Minibinder variants against Hyphomicrobiales nucleoside diphosphate kinase

Target, nucleoside diphosphate kinase from Hyphomicrobiales: MVTEPHFQLTTRDHAILQTMLERHRGPYDAFASLLERKVRESVICFSDDIPANVVTLNTRLTYLLDNIRHGPHTIVQDAADEDSGALPLHSLRGLALLGLAEGASLSLETADGGPALVQVLKIESQPEAQARAASHLAHNVVSFRPRRAAPVFPPAGIDPDDDPGPGAA

Starting binder: IEKMRKFPEIMRRFMKEAGEEAAIQIRRHAEAKPGPGPLTPEELAETLALIRRVLMALFRRMLPQFLRKLAAQ

Computed backbone of the complex, before any changes:
């Protein structure tokens, strides 16, 4: 059985959480403890590499809180208030869900003194996966053009960072 | 030698994503600024210092992950 990391964050999401940690001025509470834990314990992925089943910023998802279904909500950085399905990243729920995979759970310490269990049910949309799908569709459209029999490389300006085979250098 | 070819690609991807995040943070700080106009030199210096610390923390976290992946190949 392959052991998956408990938290997976994009480089952007990790940078955002690190910024929140650097600017934190309040008491060391459950939010601060969780924030520190996610920054410290995460596996960091580039956006192109993050699994589609992981909650990232601006992901739309449904989830359980103590076995009660919530959502769909979108985790957002700049929610002024909680309306129209926005779940602020600076909330305990929003922070707890970020970086979890579908089916993963996290125990939270609530202000009411008891643990609460949050669990990701379903990711409705993940921006990183949508961007990959959009890029793949654009590639397929170019590949189906009848005029182009054998495209070798994209137009000028391409970065040759594709890993050439051994000995290609 | 083949493992070292991957390192420049990883750094390019890191710099691209780090640069995009730095630009976003500068815009957000300018938009949240209490006074009118662009960031003052002092405000900009504070913003850049924060961004530098955040990106260095990110780099310090990613470098060991990347090196472990190279060693496992």
């Amino acid at each position: 059985m392959v052991t998956e990391p408990h938290f997976q964050l994009t480089t952007r999401d990790h940078a955002i959480l690190q910024t929140m940690l650097e600017r934190h001025r309040g008491p060391y509470d459950a939010f601060a403890s969780l924030l520190e834990r996610k920054v410290r314990e995460s596996v960091i992925c580039f956006s192109d590499d993050i699994p589609a089943n992981v909650v990232t910023l601006n992901t739309r998802l449904t989830y359980l809180l103590d076995n009660i279904r919530h959502g769909p909500h979108t985790i957002v950085q700049d929610a002024a208030d909680e309306d129209s399905g926005a779940l602020p990243l600076h909330s305990l729920r929003g922070l707890a869900l970020l970086g979890l995979a579908e089916g993963a759970s996290l125990s939270l310490e609530t202000a009411d003194g008891g643990p609460a269990l949050v669990q990701v049910l379903k990711i409705e949309s993940q921006p990183e996966a949508q961007a990959r799908a959009a890029s793949h569709l654009a590639h397929n459209v170019v590949s189906f053009r009848p005029r182009r029999a054998a495209p070798v490389f994209p137009p000028a300006g391409i970065d040759p960072d594709d890993d050439p085979g051994p000995g290609a250098a | 030698i083949e493992k070292m070819r991957k390192f420049p690609e990883i750094m390019r991807r890191f710099m691209k994503e780090a640069g995009e995040e730095a630009a976003i943070q500068i815009r957000r700080h300018a938009e949240a600024k209490p006074g009118p106009g662009p960031l003052t030199p002092e405000e900009l210096a504070e913003t850049l210092a924060l961004i530098r610390r955040v990106l260095m923390a990110l780099f310090r976290r990613m470098l060991p992950q990347f090196l472990r992946k190279l060693a496992a190949q």

All structures and binding outcomes here are computed predictions, not measurements.

Step 1. Binder mutation V54R, tried on the target: probable impairment, and a large one. In the starting design, V54 on the binder's second helix nestles against target A15, Q18 and T19. With arginine there, no reliable bound arrangement emerges, so there are no new contacts to read. A long, charged side chain presumably cannot fit a spot that suits a compact, nonpolar one. V54 stays.

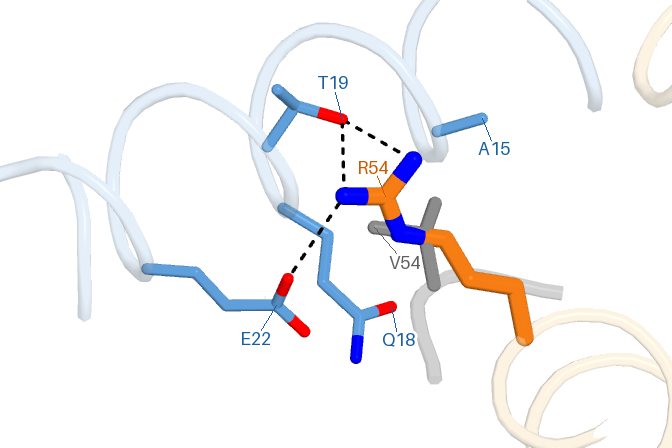
V54R near target A15, Q18, T19 and E22, with the old side chain gray, the new one orange and target residues blue. Dashes in these pictures mark polar contacts in a single prediction; only those that persist from model to model count as bonds in the text.

Step 2. A57H appears to impair predicted binding to the target. On the second helix, A57 rests against target Q18. Histidine keeps that contact and reaches target V39, while binder E21 gains packing against target R12 and binder R28 a hydrogen bond to target Q77. These added contacts do not explain the loss. A57 stays.

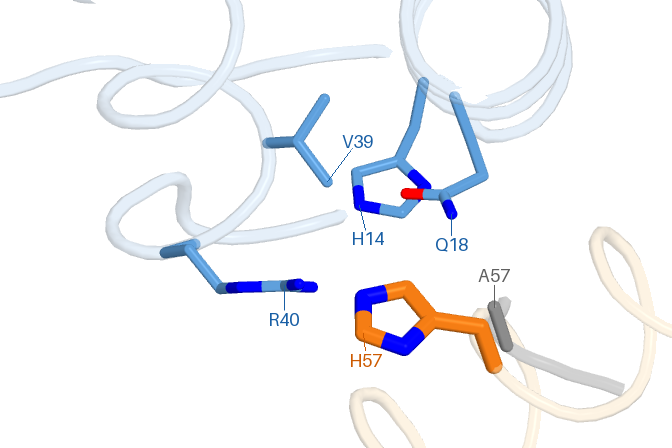
A57H with target H14, Q18, V39 and R40.

Step 3. I10H with R13V, binding outlook: likely very negative. Both first-helix positions lie against target F46, and R13 also forms a salt bridge with target D49. The variant cannot be placed on the target with confidence. A more polar neighbor for the aromatic ring and the missing charge pair could each be responsible. Neither mutation is kept.

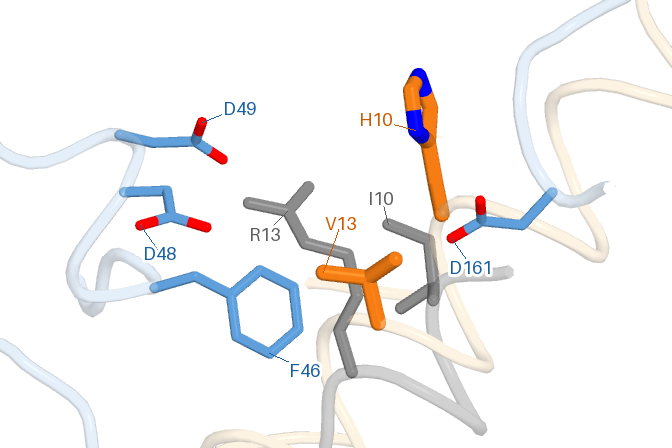
I10H and R13V, laid onto the earlier design's pose, with target F46, D48, D49 and D161.

Step 4. As I read the prediction, M62R is a heavy loss for binding. M62 extends from the second helix into a patch formed by target T11, I44 and F46. The arginine variant yields no trustworthy complex, plausibly because it forces a charge into largely nonpolar surroundings. M62 stays.

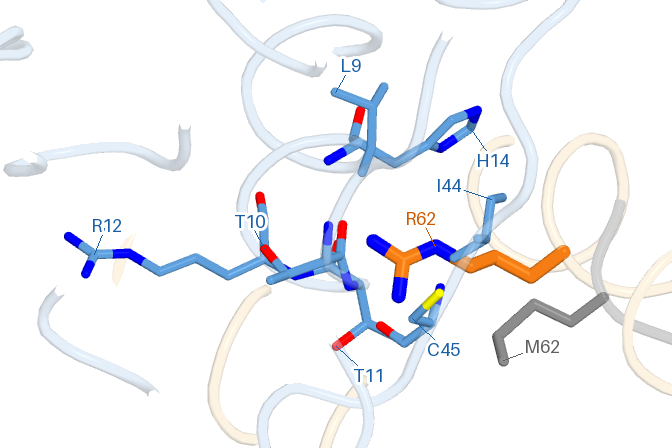
M62R, laid onto the earlier design's pose, with target residues including T11, H14 and I44.

Step 5. Relative to the running best, H29D makes the predicted interaction with the target stronger. H29, on the first helix, only grazes target R23, whereas aspartate forms a salt bridge with it. Turning a marginal contact into a complementary charge pair is the likely benefit. H29D enters the running best.

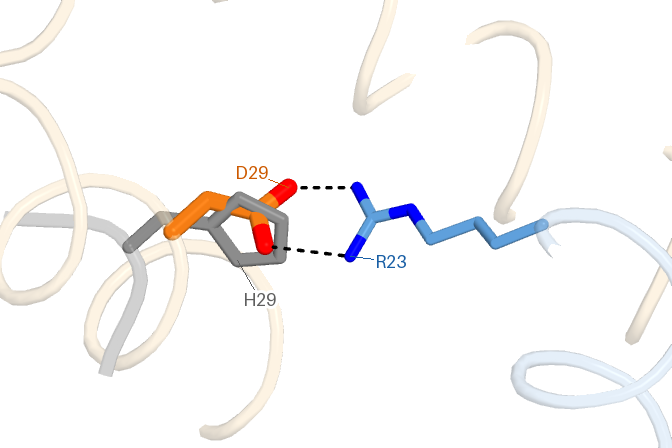
H29D beside target R23.

Step 6. Predicted consequence of E2H with E17Y: weakened binding. Both lie on the first helix, where position 2 has no lasting target contact before or after. E17 hydrogen-bonds to target T11 and S47 and leans on target F46. Tyrosine instead bonds to the backbone of target T11 and lies against target T11 and R12, and the binder shifts. That makes E17Y the likelier cause, though it is not tested alone. Both are dropped.

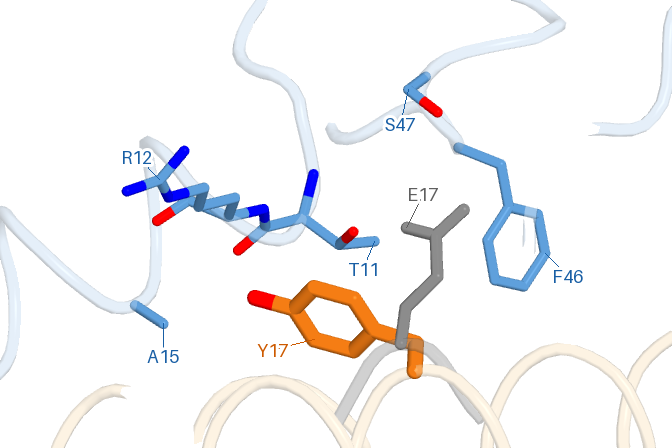
E17Y with target T11, R12, A15, F46 and S47.

Step 7. L58H with R61E on the target: probable severe impairment. On the second helix, L58 fits against target T11, H14 and I44, while R61 hydrogen-bonds to the target backbone at V39 and S42. Histidine stays in the leucine's site and adds hydrogen bonds, but glutamate gives up the backbone bonds and merely rests on target H14. Binder E17 also loses a bond to target S47, and binder M62 its contact with target T11. Burying a polar ring, or bringing an acid near backbone carbonyls, may be costly. Neither is kept.

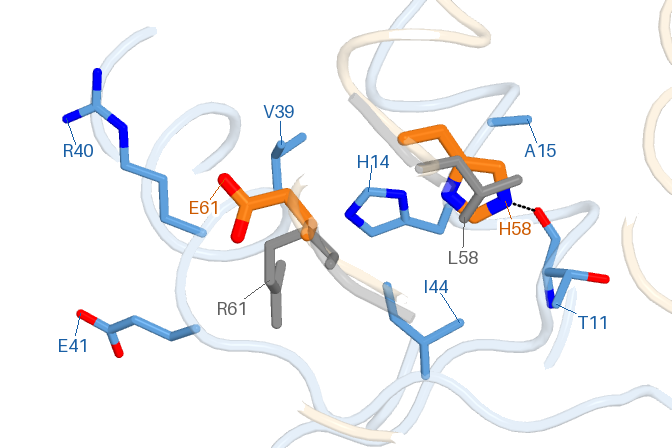
L58H and R61E with target residues including T11, H14, V39 and I44.

Step 8. R13Y appears to impair modelled binding to the target sharply. In the running best, R13 covers target F46 and forms salt bridges with target D48 and D49. Tyrosine still meets the ring but offers the acidic pair only a hydrogen bond to D48. A new salt bridge from binder K69 to target D49 does not compensate, which suggests that positive charge matters at position 13 itself. R13 stays.

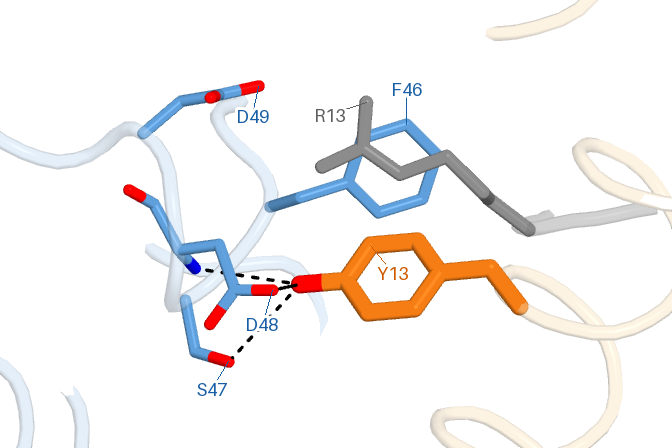
R13Y with target F46, S47, D48 and D49.

Step 9. E21I binding outlook: likely positive. In the running best, E21 on the first helix sits against target A15. Isoleucine spreads across target T11, R12 and A15, and binder I24 now meets target R12 too. A branched, nonpolar side chain seems to cover the carbon-rich parts of these residues better than an acid does. E21I joins H29D in the running best.

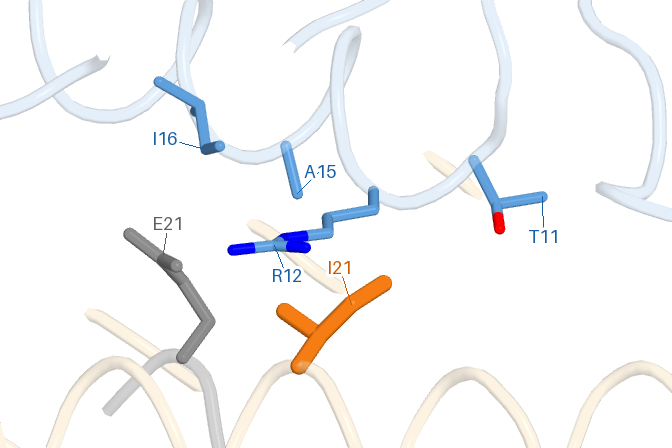
E21I with target T11, R12, A15 and I16.

Step 10. The way I see it, E17Y with L50W is a major loss for predicted binding. Tyrosine keeps contact with target F46 and hydrogen-bonds to target S47 and D48, but lacks the glutamate's bonds to target T11 and the S47 backbone. On the second helix, tryptophan touches target E22 and R23 just as L50 does. The altered bonding or the extra bulk could be at fault, and this step cannot separate them. Both are dropped.

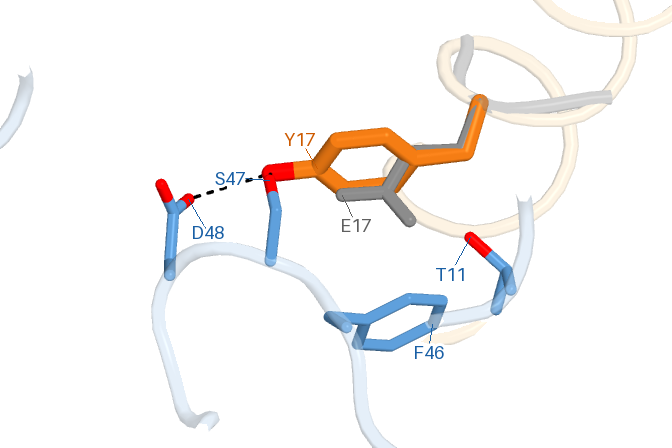
E17Y with target T11, F46, S47 and D48, the old binder laid onto the new pose.

Step 11. Relative to the running best, E17L with L50K makes the computed interaction much weaker. No dependable binding position is found. Leucine cannot supply the hydrogen bonds that E17 makes to target T11 and S47, and lysine would bring a positive charge near target R23. Either is a plausible cause, and neither mutation is kept.

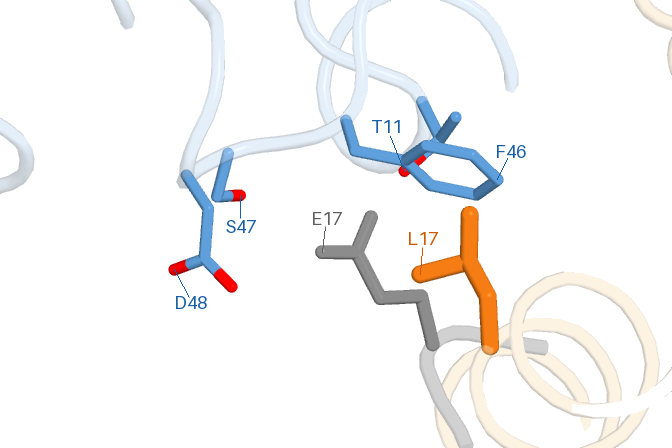
E17L with target T11, F46, S47 and D48.

Step 12. Expected consequence of L55F: weakened binding. Neither leucine nor phenylalanine at this second-helix position touches the target consistently, but binder I24 loses its contact with target R12. The effect may be indirect, with the larger ring disturbing how the binder's helices fit together. L55 stays.

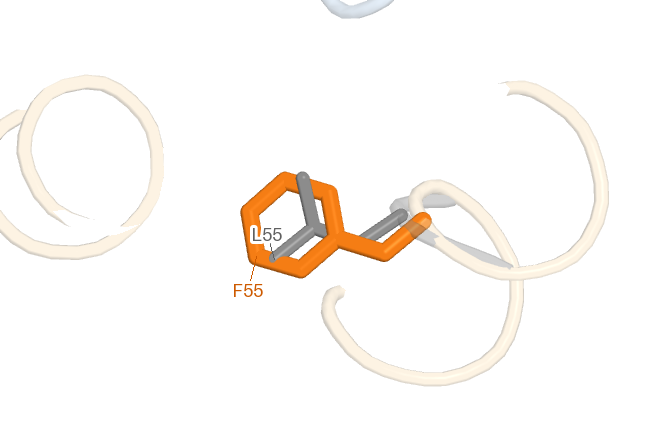
L55F, with no target residue close enough to draw.

Step 13. F14Y on the target: probable wash. Either ring at this first-helix position lies against target F46, so the added hydroxyl seems to be tolerated without contributing. Binder R61 loses a hydrogen bond to target H14 at no evident cost. The running best keeps F14.

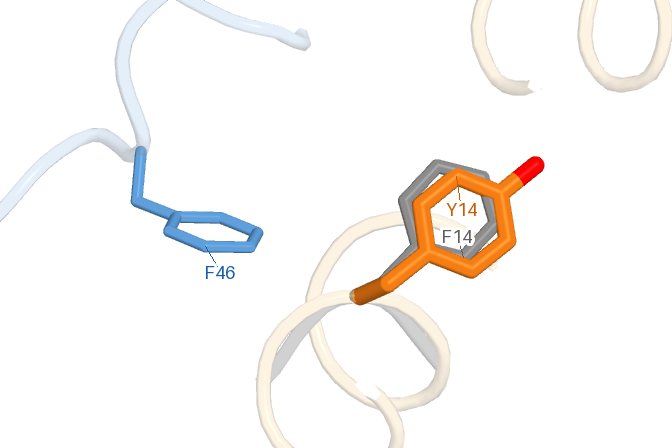
F14Y beside target F46.

Step 14. I10F with I24E appears to improve predicted binding to the target. Both are on the first helix. Phenylalanine takes over the isoleucine's contact with target F46, and glutamate replaces packing against target R12 with a salt bridge. Binder F66 loses touch with target F46, and binder R61 its bond to target H14. The gain could come from the aromatic pairing, the charge pairing or both. The two mutations enter the running best together.

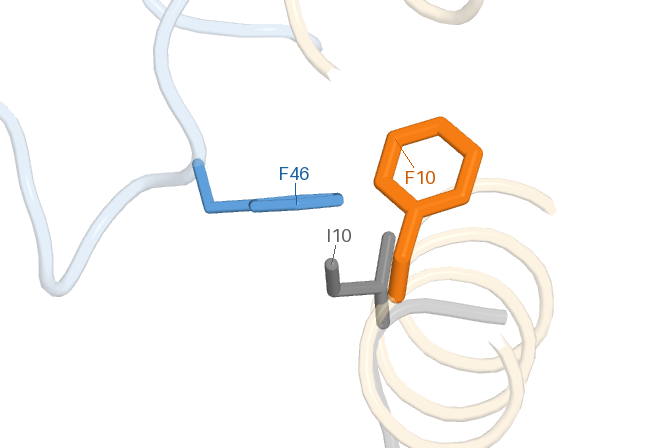
I10F beside target F46.

Step 15. R13K with R61K, binding outlook: likely neutral. K13 reproduces the arginine's contact with target F46 and its salt bridge to target D49. K61 retains the hydrogen bonds to the target backbone at V39, R40 and S42, and adds contacts with target H14 and the S42 side chain. Lysine, also long and positive, apparently does the same work at both sites. The running best keeps its arginines.

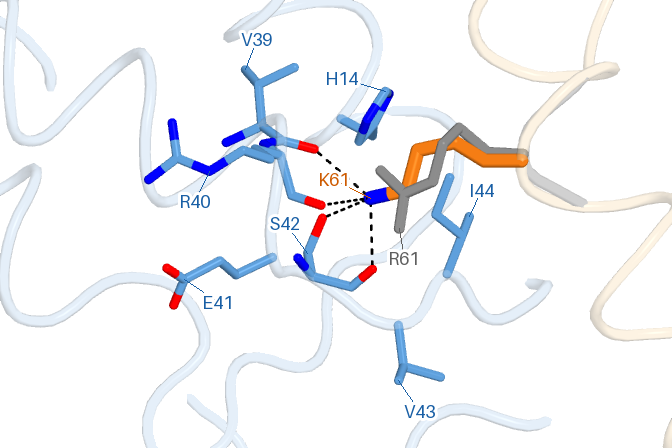
R61K with target residues including H14, V39, R40, S42 and I44.

Step 16. To my eye, E24K with R61A is a non-event for predicted binding. K24 gives up the salt bridge and only brushes target R12 and Q77. A61 loses the arginine's backbone hydrogen bonds and scarcely reaches target I44. Unless the mutations offset each other, those interactions matter less than they seem to. This cautions against crediting I24E alone in step 14 or blaming the lost backbone bonds in step 7. Neither mutation is kept.

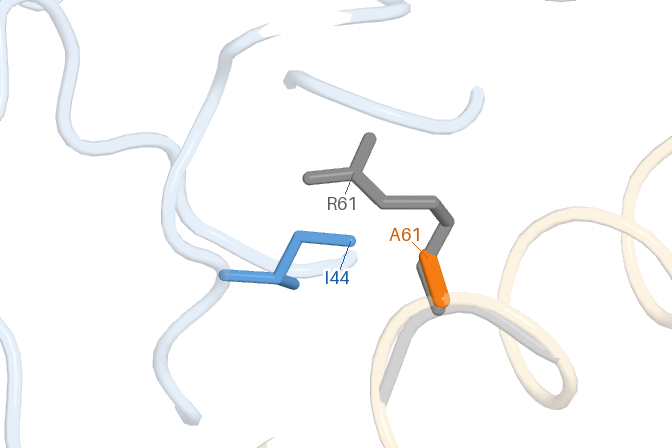
R61A beside target I44, the old binder laid onto the new pose.

Step 17. Relative to the running best, R53K makes the modelled interaction neither stronger nor weaker. R53, on the second helix, forms a salt bridge with target E22, which lysine hardly reaches. That pairing seems to add little, perhaps because water competes for both charges. R53 stays.

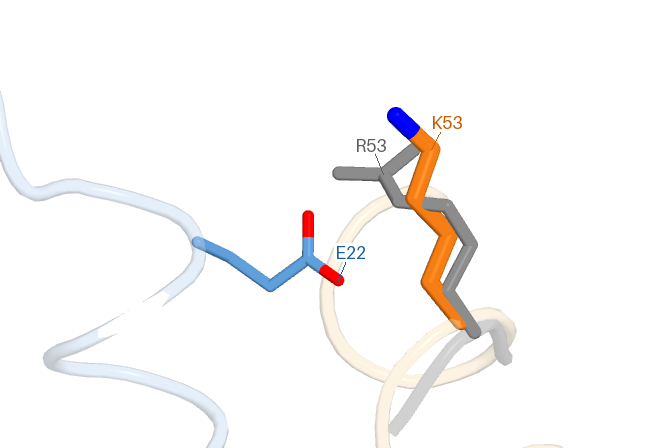
R53K beside target E22.

The best design overall is the one from step 14. It carries I10F, E21I, I24E and H29D, has a confidently modelled interface, and is predicted to bind far better than the start.

Final binder: IEKMRKFPEFMRRFMKEAGEIAAEQIRRDAEAKPGPGPLTPEELAETLALIRRVLMALFRRMLPQFLRKLAAQ

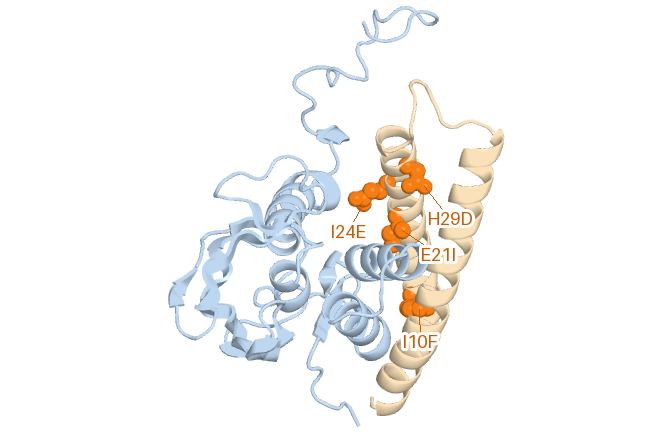
The whole final complex, with the target pale blue, the binder pale orange and the side chains that differ from the start as orange spheres.

The predictions favor a binder that covers target F46, I44, T11 and A15 with nonpolar side chains. Binder F10 and F14 flank target F46, with tyrosine tolerated at 14, while binder L58 and M62 cover target T11 and I44. Around target A15 and Q18, the preferred binder residues are isoleucine at 21, a compact valine at 54 and a small alanine at 57.

Around this core, the predictions favor selected polar partners: arginine or lysine at binder position 13 for target D49, and aspartate at 29 for target R23. Glutamate at 17, bonded to target T11 and S47, looks worth keeping, as do the binder's leucines at 50 and 58, although these are only ever changed alongside another mutation. Binder positions 24, 53 and 61 seem more forgiving, despite their salt bridges and hydrogen bonds.

The changes to avoid, by these predictions, are arginine at binder position 54 or 62, loss of the positive charge at 13, and bulky rings at 55 or 57, even where they add contacts.